# Design review: a minibinder for a Cutibacterium DUF4865 family protein

The target was a DUF4865 family protein from Cutibacterium.

Target sequence: LMDGYHGLEFKAYLIHEKVKGAPQNSYAPFYVWRDIEGMRQFCWGELGYSAIVRDFGRHPIQDWTVHQLVNGTADYSAARSLTVKTVPLPTSTAPSHCIEDITADFLAASTDSTIARVTAVDITTWTVILVELSSHDADQSPTNAIAYEVLHVSATA

Starting binder: MSELKQRFVALVEAQLYIDNALEGLSEKTLKEIKEAIRRLRKFAENTDDDEFNSDTPFRAFIFRLS

Predicted structure:
């Protein structure tokens, strides 16, 4: 009997295609963890990423520390797209002020199609990402964001 | 479709079933998973064989809540 990963808020199975503007075709599993122990078990435990490594090798995994997650009114089962916008932080201003300035409107402006909005920080590069999981199709996404098609979302309680 | 593409699809299919098993595999969830697998196969078939290698089709995004 296999259980899901402990502490997983959701996993989106994403694709991005050259015909839709990507630099290459890619499959991008996207995870939001609420418990770091589940992430550890996935990343270097026996059953998660290890299965991918066995067939496809070990490659860099990109990660960010979550700033905030806000759920909208649409259900995870309605997911059709995930969009990512990346914003560098200015070097001359305290990070706490920059992050709030960059994220506040995005977090407040959810729509009826919003399933979740996630803001997160990569402290190696000092960039913020603004992520929306949505029931809209990917072709309806803002022009300044990267839009992925969602094949499925697995969400745990 | 090539053997590498077939293994890729099989691996993601297994993950779909494993990741959704806790909620039970209702008829609705099974239909959603089968549609996701159909779309994944089309994605793999549409990817050039020389581009579809161990380095290219997997990009993972992992976020942590504090």
């Amino acid at each position: 009997l296999m259980d899901g990963y402990h502490g997983l808020e959701f996993k989106a199975y994403l694709i991005h295609e050259k015909v839709k503007g990507a630099p290459q075709n890619s499959y991008a599993p996207f995870y939001v963890w609420r418990d770091i122990e589940g992430m550890r078990q996935f990343c270097w435990g026996e059953l998660g990423y290890s299965a991918i490594v066995r067939d496809f090798g070990r490659h860099p995994i990109q990660d960010w520390t979550v700033h905030q997650l806000v759920n909208g009114t649409a259900d995870y089962s309605a997911a059709r797209s995930l969009t990512v916008k990346t914003v560098p932080l200015p070097t001359s201003t305290a990070p706490s002020h920059c992050i709030e300035d960059i994220t506040a409107d995005f977090l407040a402006a959810s729509t009826d199609s919003t399933i979740a909005r996630v803001t997160a920080v990569d402290i190696t590069t000092w960039t913020v990402i603004l992520v929306e999981l949505s029931s809209h199709d990917a072709d309806q996404s803002p022009t300044n964001a990267i839009a992925y098609e969602v094949l499925h979302v697995s969400a745990t309680a | 479709m090539s053997e590498l593409k077939q293994r890729f699809v099989a691996l993601v299919e297994a993950q779909l079933y494993i990741d959704n098993a806790l909620e039970g595999l209702s008829e609705k969830t099974l239909k959603e998973i089968k549609e996701a697998i159909r779309r994944l196969r089309k994605f793999a078939e549409n990817t050039d064989d020389d581009e579809f290698n161990s380095d290219t089709p997997f990009r993972a995004f992992i976020f942590r809540l504090s």

Every structure and outcome here reflects how a prediction model saw the interface, and none was measured in a lab.

## Step 1: L4V and L16T

Both changes shortened leucines in the binder's first helix. Leu4 had rested on target Phe56, and Leu16 on target Tyr13 and His152. The variant ranked far lower than the starting design and could not be placed with confidence. Valine and threonine reach less far and suit helices less well, so either may have been responsible.

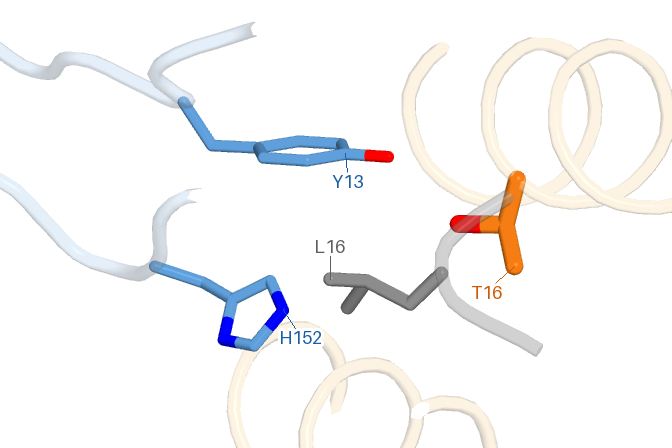
L16T beside target Tyr13 and His152, with the old side chain gray, the new one orange and target residues blue. Each close-up shows one of several predicted models, with close polar atoms joined by dashes; a bond that most other predictions lack is treated as absent in the text.

## Step 2: L11F and F43Q

Binder Leu11, in the first helix, had touched target Ala51 and Ile52. Phe43, in the second, had lain against target Ile15, Glu17 and Asn25 through Tyr27. Predicted affinity decreased, and the binder shifted. Phe11 met target Ile52, Phe56 and His59, while Gln43 hydrogen-bonded to target Glu17 and touched Val19. That bond was probably a poor trade for the ring's broad contact, though the bulkier Phe11 could also have moved the helix.

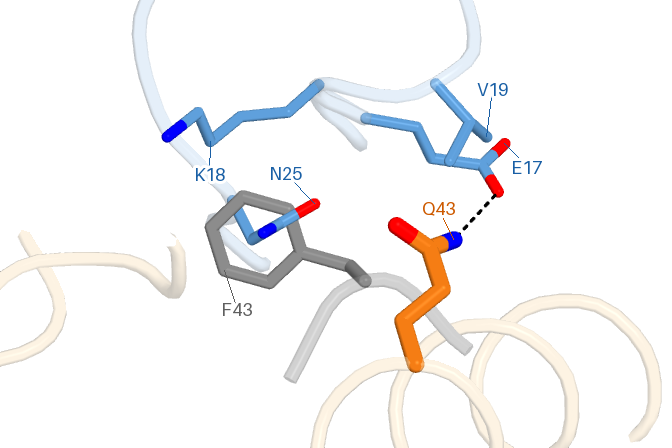
F43Q near target Glu17, Val19 and Asn25, with the old binder overlaid on the new pose.

## Step 3: Q15M and L40Y

In the binder's first helix, Gln15 had made a backbone hydrogen bond to target Tyr13; in the second, Leu40 had leaned on target Leu151. The modelled interface deteriorated sharply, leaving no reliable pose. Tyrosine may have been too large for the leucine's place, or methionine may have suited position 15 poorly.

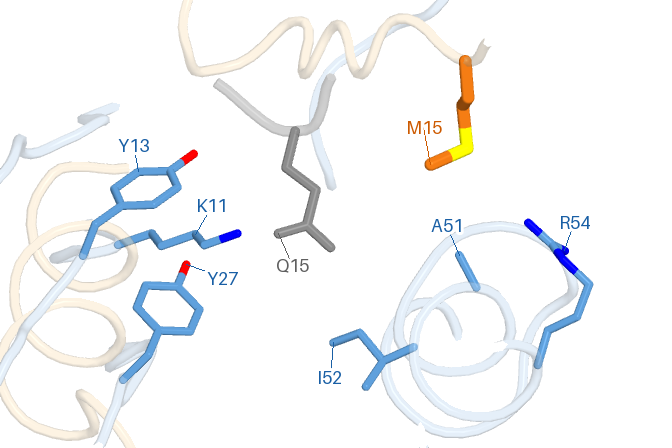
Q15M overlaid on the earlier pose, near target Lys11, Tyr13 and Ile52.

## Step 4: F63L and R64G

The binder's strand paired with target strands on both sides. On it, Phe63 had packed against target Phe30, Val32, Trp64, Ala120 and Ile129, and Arg64 against target Ile36 and Met39. The ranking held roughly level, and the starting design remained the current lead. Both new residues only grazed the target, around Trp33 and Trp64, so the contacts did not explain the tolerance.

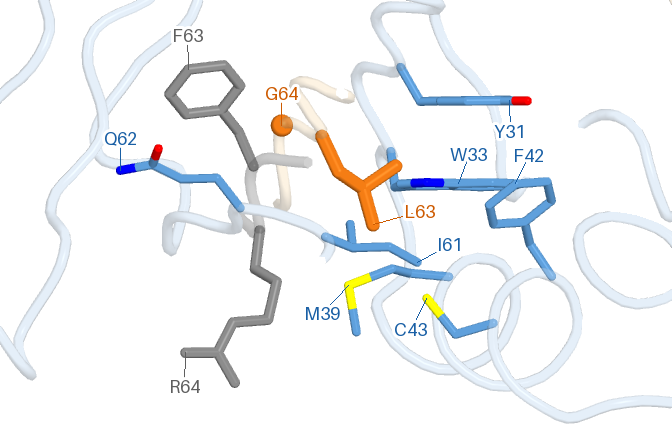
F63L and R64G near target Tyr31, Trp33 and Met39, with the old binder overlaid on the new pose.

## Step 5: F61M and F63Q

These changes removed both rings from the binder's strand. Phe61 had touched target Ala28, Phe30, Trp64 and Tyr148, next to the patch covered by Phe63. Predicted affinity decreased steeply, and no dependable pose emerged. Since leucine had been tolerated at 63, a polar amide among greasy target residues was a plausible cause, although Met61 could have contributed.

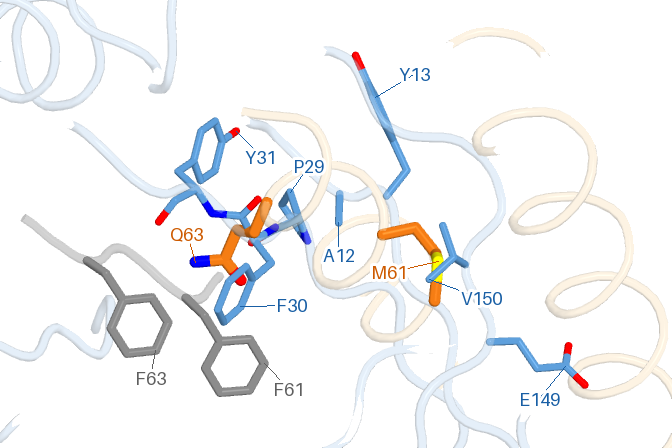
F63Q and F61M overlaid on the earlier pose, near target Pro29, Phe30 and Tyr31.

## Step 6: Q15L and A36S

Binder Gln15, with its backbone bond to target Tyr13, became leucine, and Ala36, which sat against target Leu151 from the second helix, became serine. This design ranked lower. Leu15 made only faint contacts. Ser36 hydrogen-bonded to target His152 and the Leu151 backbone, while binder Asn20 stopped packing on His152. The new bonds may not have repaid the cost of burying a hydroxyl, or position 15 may have preferred a polar residue.

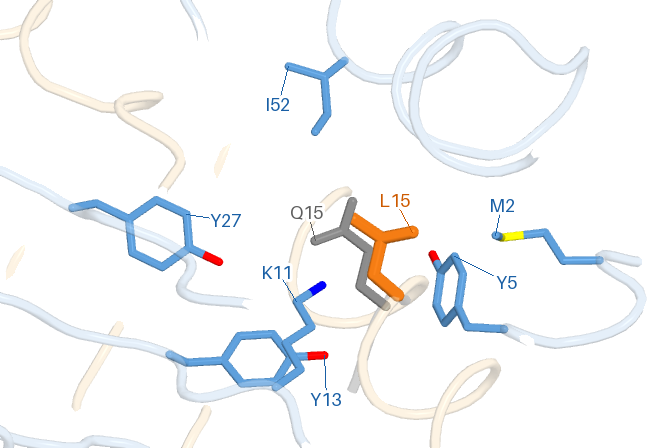
Q15L among target Tyr5, Lys11, Tyr13 and Ile52.

## Step 7: A60R and I62L

On the binder's strand, Ala60 had fitted against target Pro29 and Ile61, and Ile62 against target Tyr31, Met39, Phe42 and Ile61. The variant ranked much lower, with its placement uncertain. Arginine may have crowded a spot that had held a methyl group, and leucine lacks the beta branching that suits a strand.

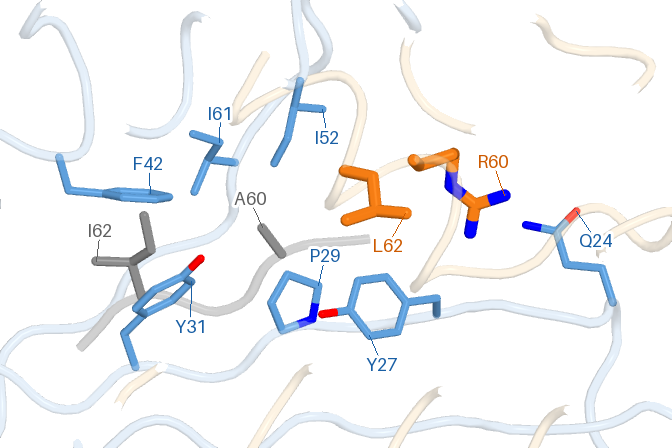
I62L and A60R overlaid on the earlier pose, near target Pro29, Tyr31, Phe42 and Ile61.

## Step 8: L40P and R64T

Binder Leu40 had contacted target Leu151, while the backbone of binder Arg64 had paired with target Trp64 and Val66. The modelled interface deteriorated so far that no pose could be trusted. Proline was the likelier cause, since it disrupts helices and position 64 had already accepted glycine, but Thr64 was not tested alone.

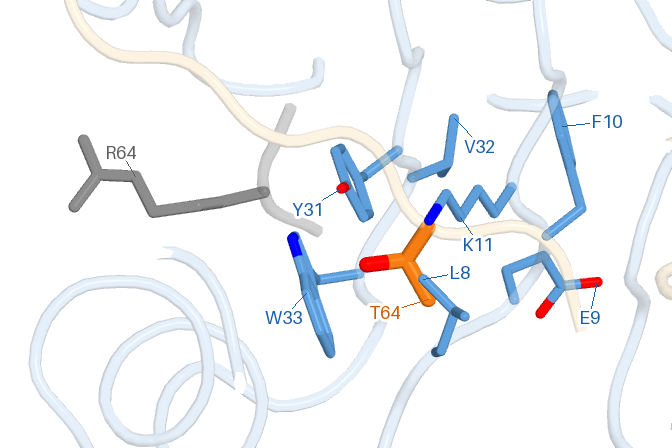
R64T overlaid on the earlier pose, near target Tyr31, Val32 and Trp33.

## Step 9: L22R and A60D

Leu22, in the binder's first helix, had touched Asp3 in a target loop, and Ala60 had adjoined target Pro29 and Ile61. Predicted affinity increased, making this variant the current lead.

Arg22 packed on target Asp3 and Gly4, without a salt bridge. Asp60 kept the alanine's contacts and added a hydrogen bond to target Tyr31, and neighbouring binder residues picked up contacts along the strands. A short polar side chain may have filled this site better, or arginine may have suited the acidic loop; the two effects could not be separated.

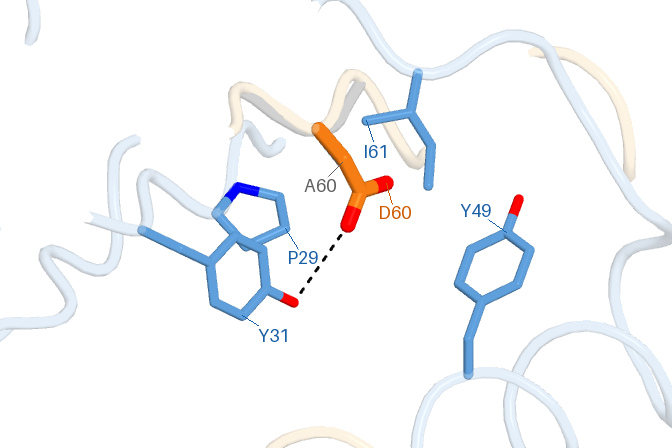
A60D with target Pro29, Tyr31, Tyr49 and Ile61.

## Step 10: R7K and F63L

In the current lead, Arg7 of the first helix formed a salt bridge with target Asp55, and binder Phe63 covered a hydrophobic patch including target Phe30, Val32, Trp64 and Val118. Predicted affinity was essentially unchanged, and neither change was kept. Lys7 only brushed target Asp55, suggesting that the bridge was dispensable. Leu63 retained most of the ring's contacts and its backbone pairing.

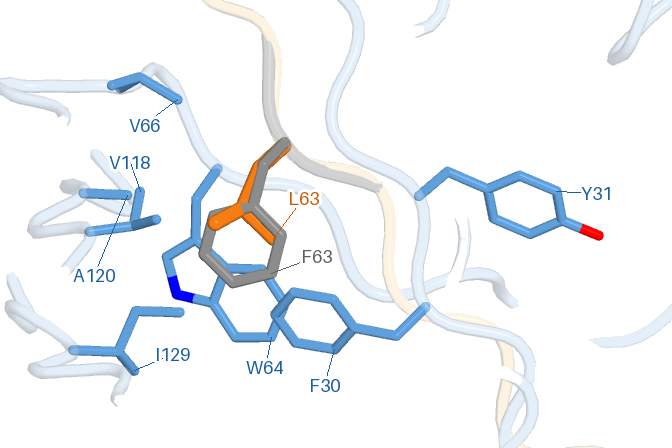
F63L against target Phe30, Trp64, Val118 and Ile129.

## Step 11: V12R and E23G

Both sites lay in the binder's first helix, where Val12 had packed on target Tyr27 and Glu23 had skimmed target Ala155 through Ala157. The ranking fell a long way, and the pose moved. Arg12 touched target Tyr27 and Ile52, Gly23 had no consistent partner, and binder Pro57 and Phe58 lost their hold on Tyr27. The long, charged arginine probably displaced that loop, though glycine may also have loosened the helix.

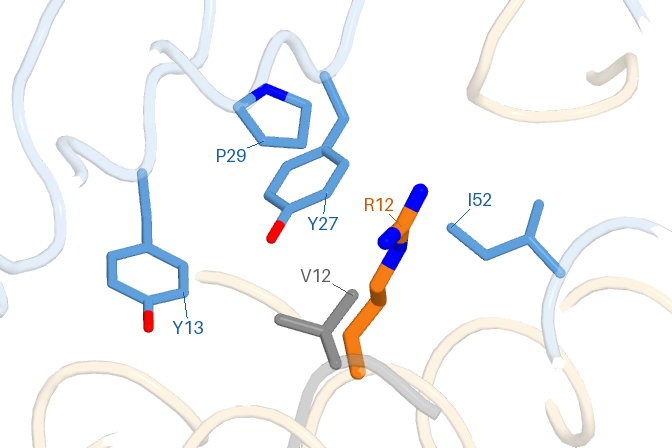
V12R near target Tyr13, Tyr27, Pro29 and Ile52.

## Step 12: F43T and D55E

Binder Phe43 had spanned target Ile15, Glu17 and Asn25 through Tyr27, whereas Asp55, in the binder's loop, had no lasting contact. Predicted affinity decreased drastically, and the model found no convincing placement. With the other change so conservative, suspicion fell on threonine, which could not cover the same surface as the ring.

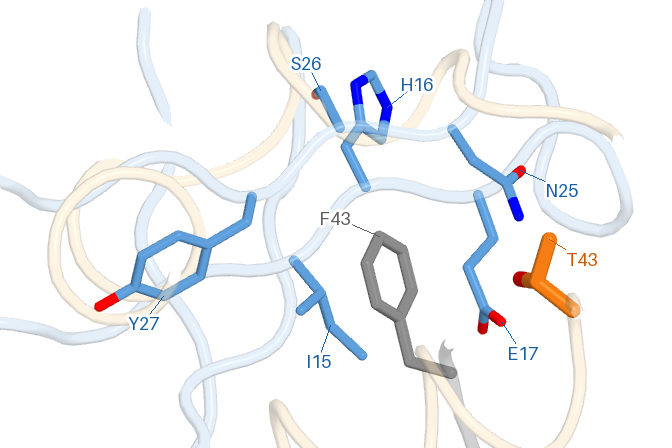
F43T overlaid on the earlier pose, near target Ile15, Glu17, Asn25 and Tyr27.

## Step 13: A36Q and F63M

Binder Ala36 had touched target Leu151, and binder Phe63 the patch around target Phe30 and Trp64. The modelled interface deteriorated. Met63 preserved most of that packing. Gln36 kept Leu151 and hydrogen-bonded to target His152, while binder Asn20 lost its bond to target Ser154. As with serine, a polar residue at 36 may have disturbed its neighbours, but the flexible methionine could not be ruled out.

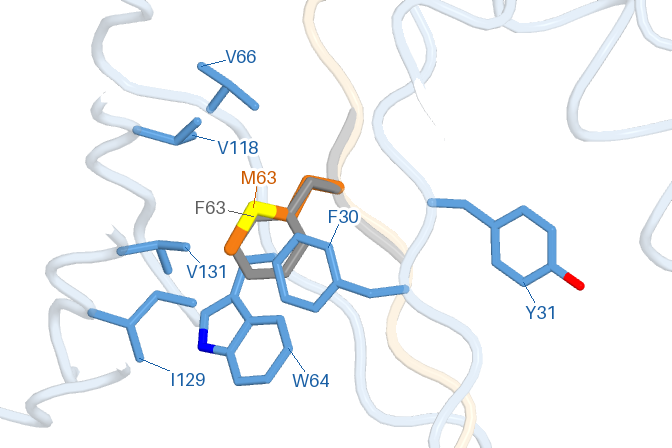
F63M against target Phe30, Trp64, Val118 and Ile129.

## Step 14: F58A and L65V

Phe58, in the binder's loop, had packed on target Tyr27, Pro29, Ile52 and Phe56. Leu65, ending the strand, had touched target Val32 through Arg34, Val66 and Leu69. The variant ranked about level with the current lead and was not adopted. Ala58 touched only target His59, Val65 made marginal contact, and the loop lost its backbone bonds to target Tyr27. The contacts gave little clue why this cost so little.

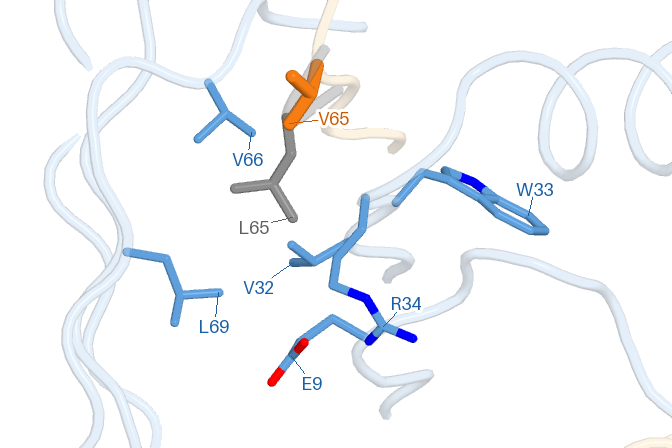
L65V near target Val32, Trp33, Arg34 and Val66.

## Step 15: F61L and I62V

On the binder's strand, Phe61 had contacted target Ala28, Phe30, Gln62 and Tyr148, and Ile62 target Tyr31, Met39, Ile61 and Asp63. The modelled interface was about as good as before, so the current lead stood. Leu61 packed on target Phe30, Gln62 and Trp64, and Val62 on target Met39 and Ile61. Both stayed hydrophobic and kept their backbone bonds, which probably sufficed.

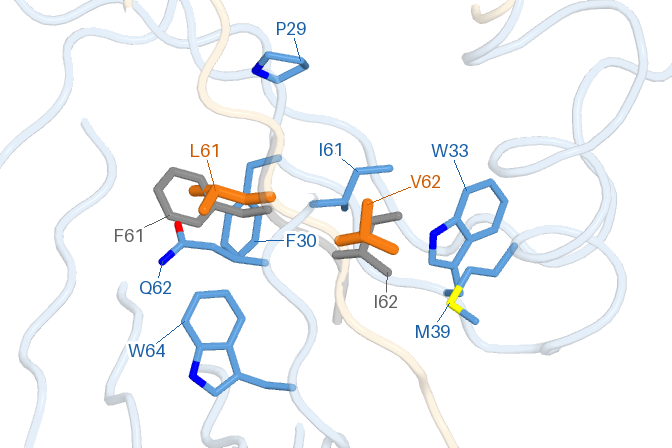
I62V and F61L with target Phe30, Met39, Ile61 and Trp64.

## Step 16: F43N and F61L

Binder Phe43 had lain across target Ile15 and Asn25 through Tyr27, and binder Phe61 against target Ala28 and Phe30. This pair ranked far lower and yielded no credible pose. Because F61L had just been tolerated beside Val62, the evidence pointed to Asn43. Like glutamine and threonine, it offered a smaller, polar group in place of a broad ring.

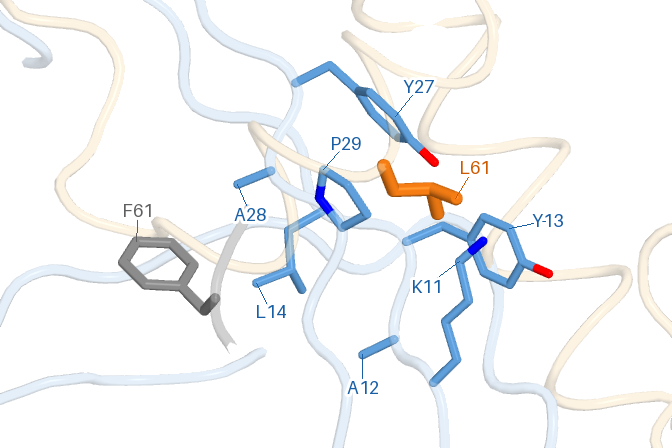
F61L overlaid on the earlier pose, near target Tyr27, Ala28 and Pro29.

## Step 17: D55K and F61A

One change reversed the charge of binder Asp55, which had no regular partner. The other removed the ring of binder Phe61 from target Phe30 and Tyr148. Predicted affinity stayed much the same, and the current lead was retained. Lys55 found no partner either, and Ala61 lightly touched target Pro29, Ile61 and Gln62. Neither original side chain appeared essential.

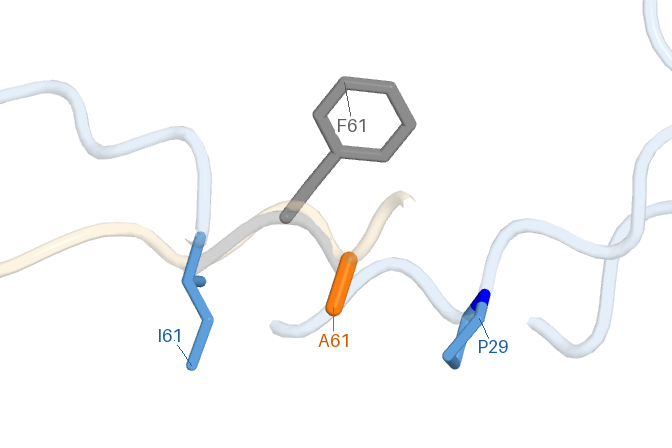
F61A near target Pro29 and Ile61, with the old binder overlaid on the new pose.

## Step 18: Q15N and D60N

In the current lead, Gln15 made only glancing contact with target Lys11, Tyr13 and Gly48, while binder Asp60 hydrogen-bonded to target Tyr31. The ranking hardly moved, and the changes were dropped. Asn15 made a backbone bond to target Tyr13, and Asn60 sat loosely near target Pro29, Tyr31 and Gln62. The negative charge at 60 therefore seemed unnecessary.

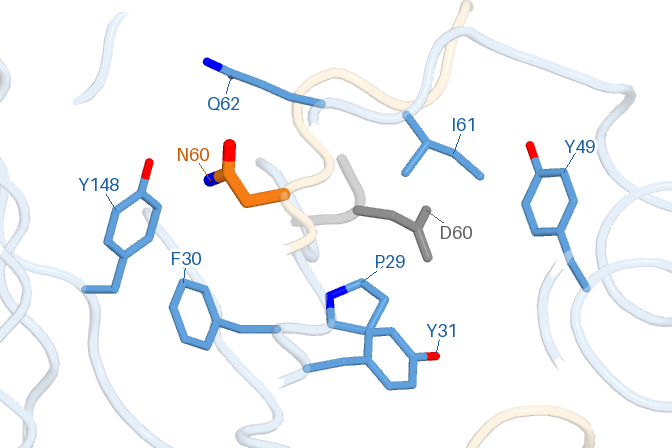
D60N near target Pro29, Tyr31 and Gln62.

## Step 19: F63L and R64G

The changes from step 4 were now made alongside Arg22 and Asp60. Binder Phe63 had covered the hydrophobic patch, while binder Arg64 had touched target Met39, formed a salt bridge with target Asp63 and hydrogen-bonded to target Thr65. The modelled interface improved, and this became the current lead.

Leu63 packed on target Phe30, Val32 and Trp64, and both new residues kept their backbone pairing. Side-chain contacts were lost, so they did not explain the gain. Smaller residues may have let the strand settle more easily, but the same pair had made little difference in the starting design, so the benefit seemed to depend on context.

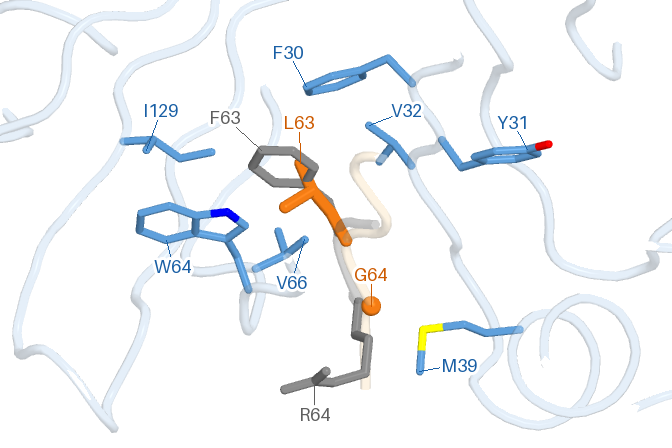
F63L and R64G with target Phe30, Val32, Met39 and Trp64.

## The resulting design

The step 19 variant was the best overall, carrying L22R, A60D, F63L and R64G. It ranked higher than the start and had a confidently predicted interface.

Final binder: MSELKQRFVALVEAQLYIDNAREGLSEKTLKEIKEAIRRLRKFAENTDDDEFNSDTPFRDFILGLS

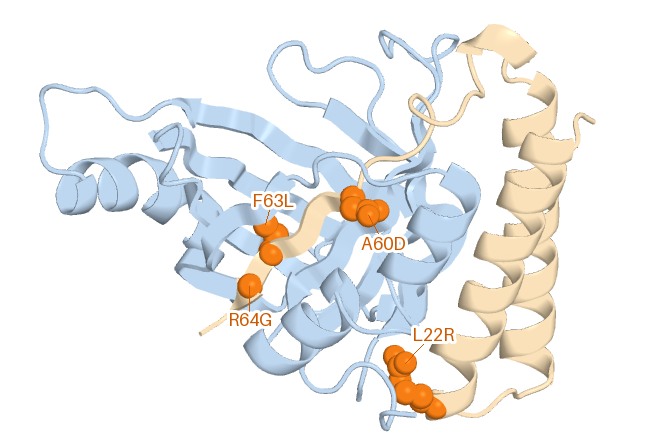
The whole complex, with the target pale blue, the binder pale orange and side chains that differ from the start as orange spheres.

## What this target wants

The predictions favored a binder strand, positions 60 to 65, paired through its backbone with target Pro29 to Trp33 on one side and target Gln62 to Val66 on the other. Bulk mattered little there. The preferred pattern was a short polar residue at 60, isoleucine or valine at 62, and leucine or phenylalanine at 63 against target Phe30, Val32 and Trp64. Position 61 tolerated alanine, and 64 needed no side chain.

The helices were less forgiving. The clearest preference was for binder Phe43, over target Ile15 and Asn25 to Tyr27, since every polar replacement ranked lower. The predictions also favored keeping binder Val12 against target Tyr27, Ala36 and Leu40 against target Leu151, Leu4, Leu11 and Leu16 along the first helix, and an amide at 15. Binder Asp19 and Asn20, which bonded to target Lys11, Tyr13, His152 and Ser154, were never varied.

Because changes came in pairs, these assignments remain inferences. On that basis, the predictions argued against arginine at binder positions 12 or 60, proline or tyrosine at 40, glutamine at 63, and polar residues at 36 or 43, even where they added hydrogen bonds.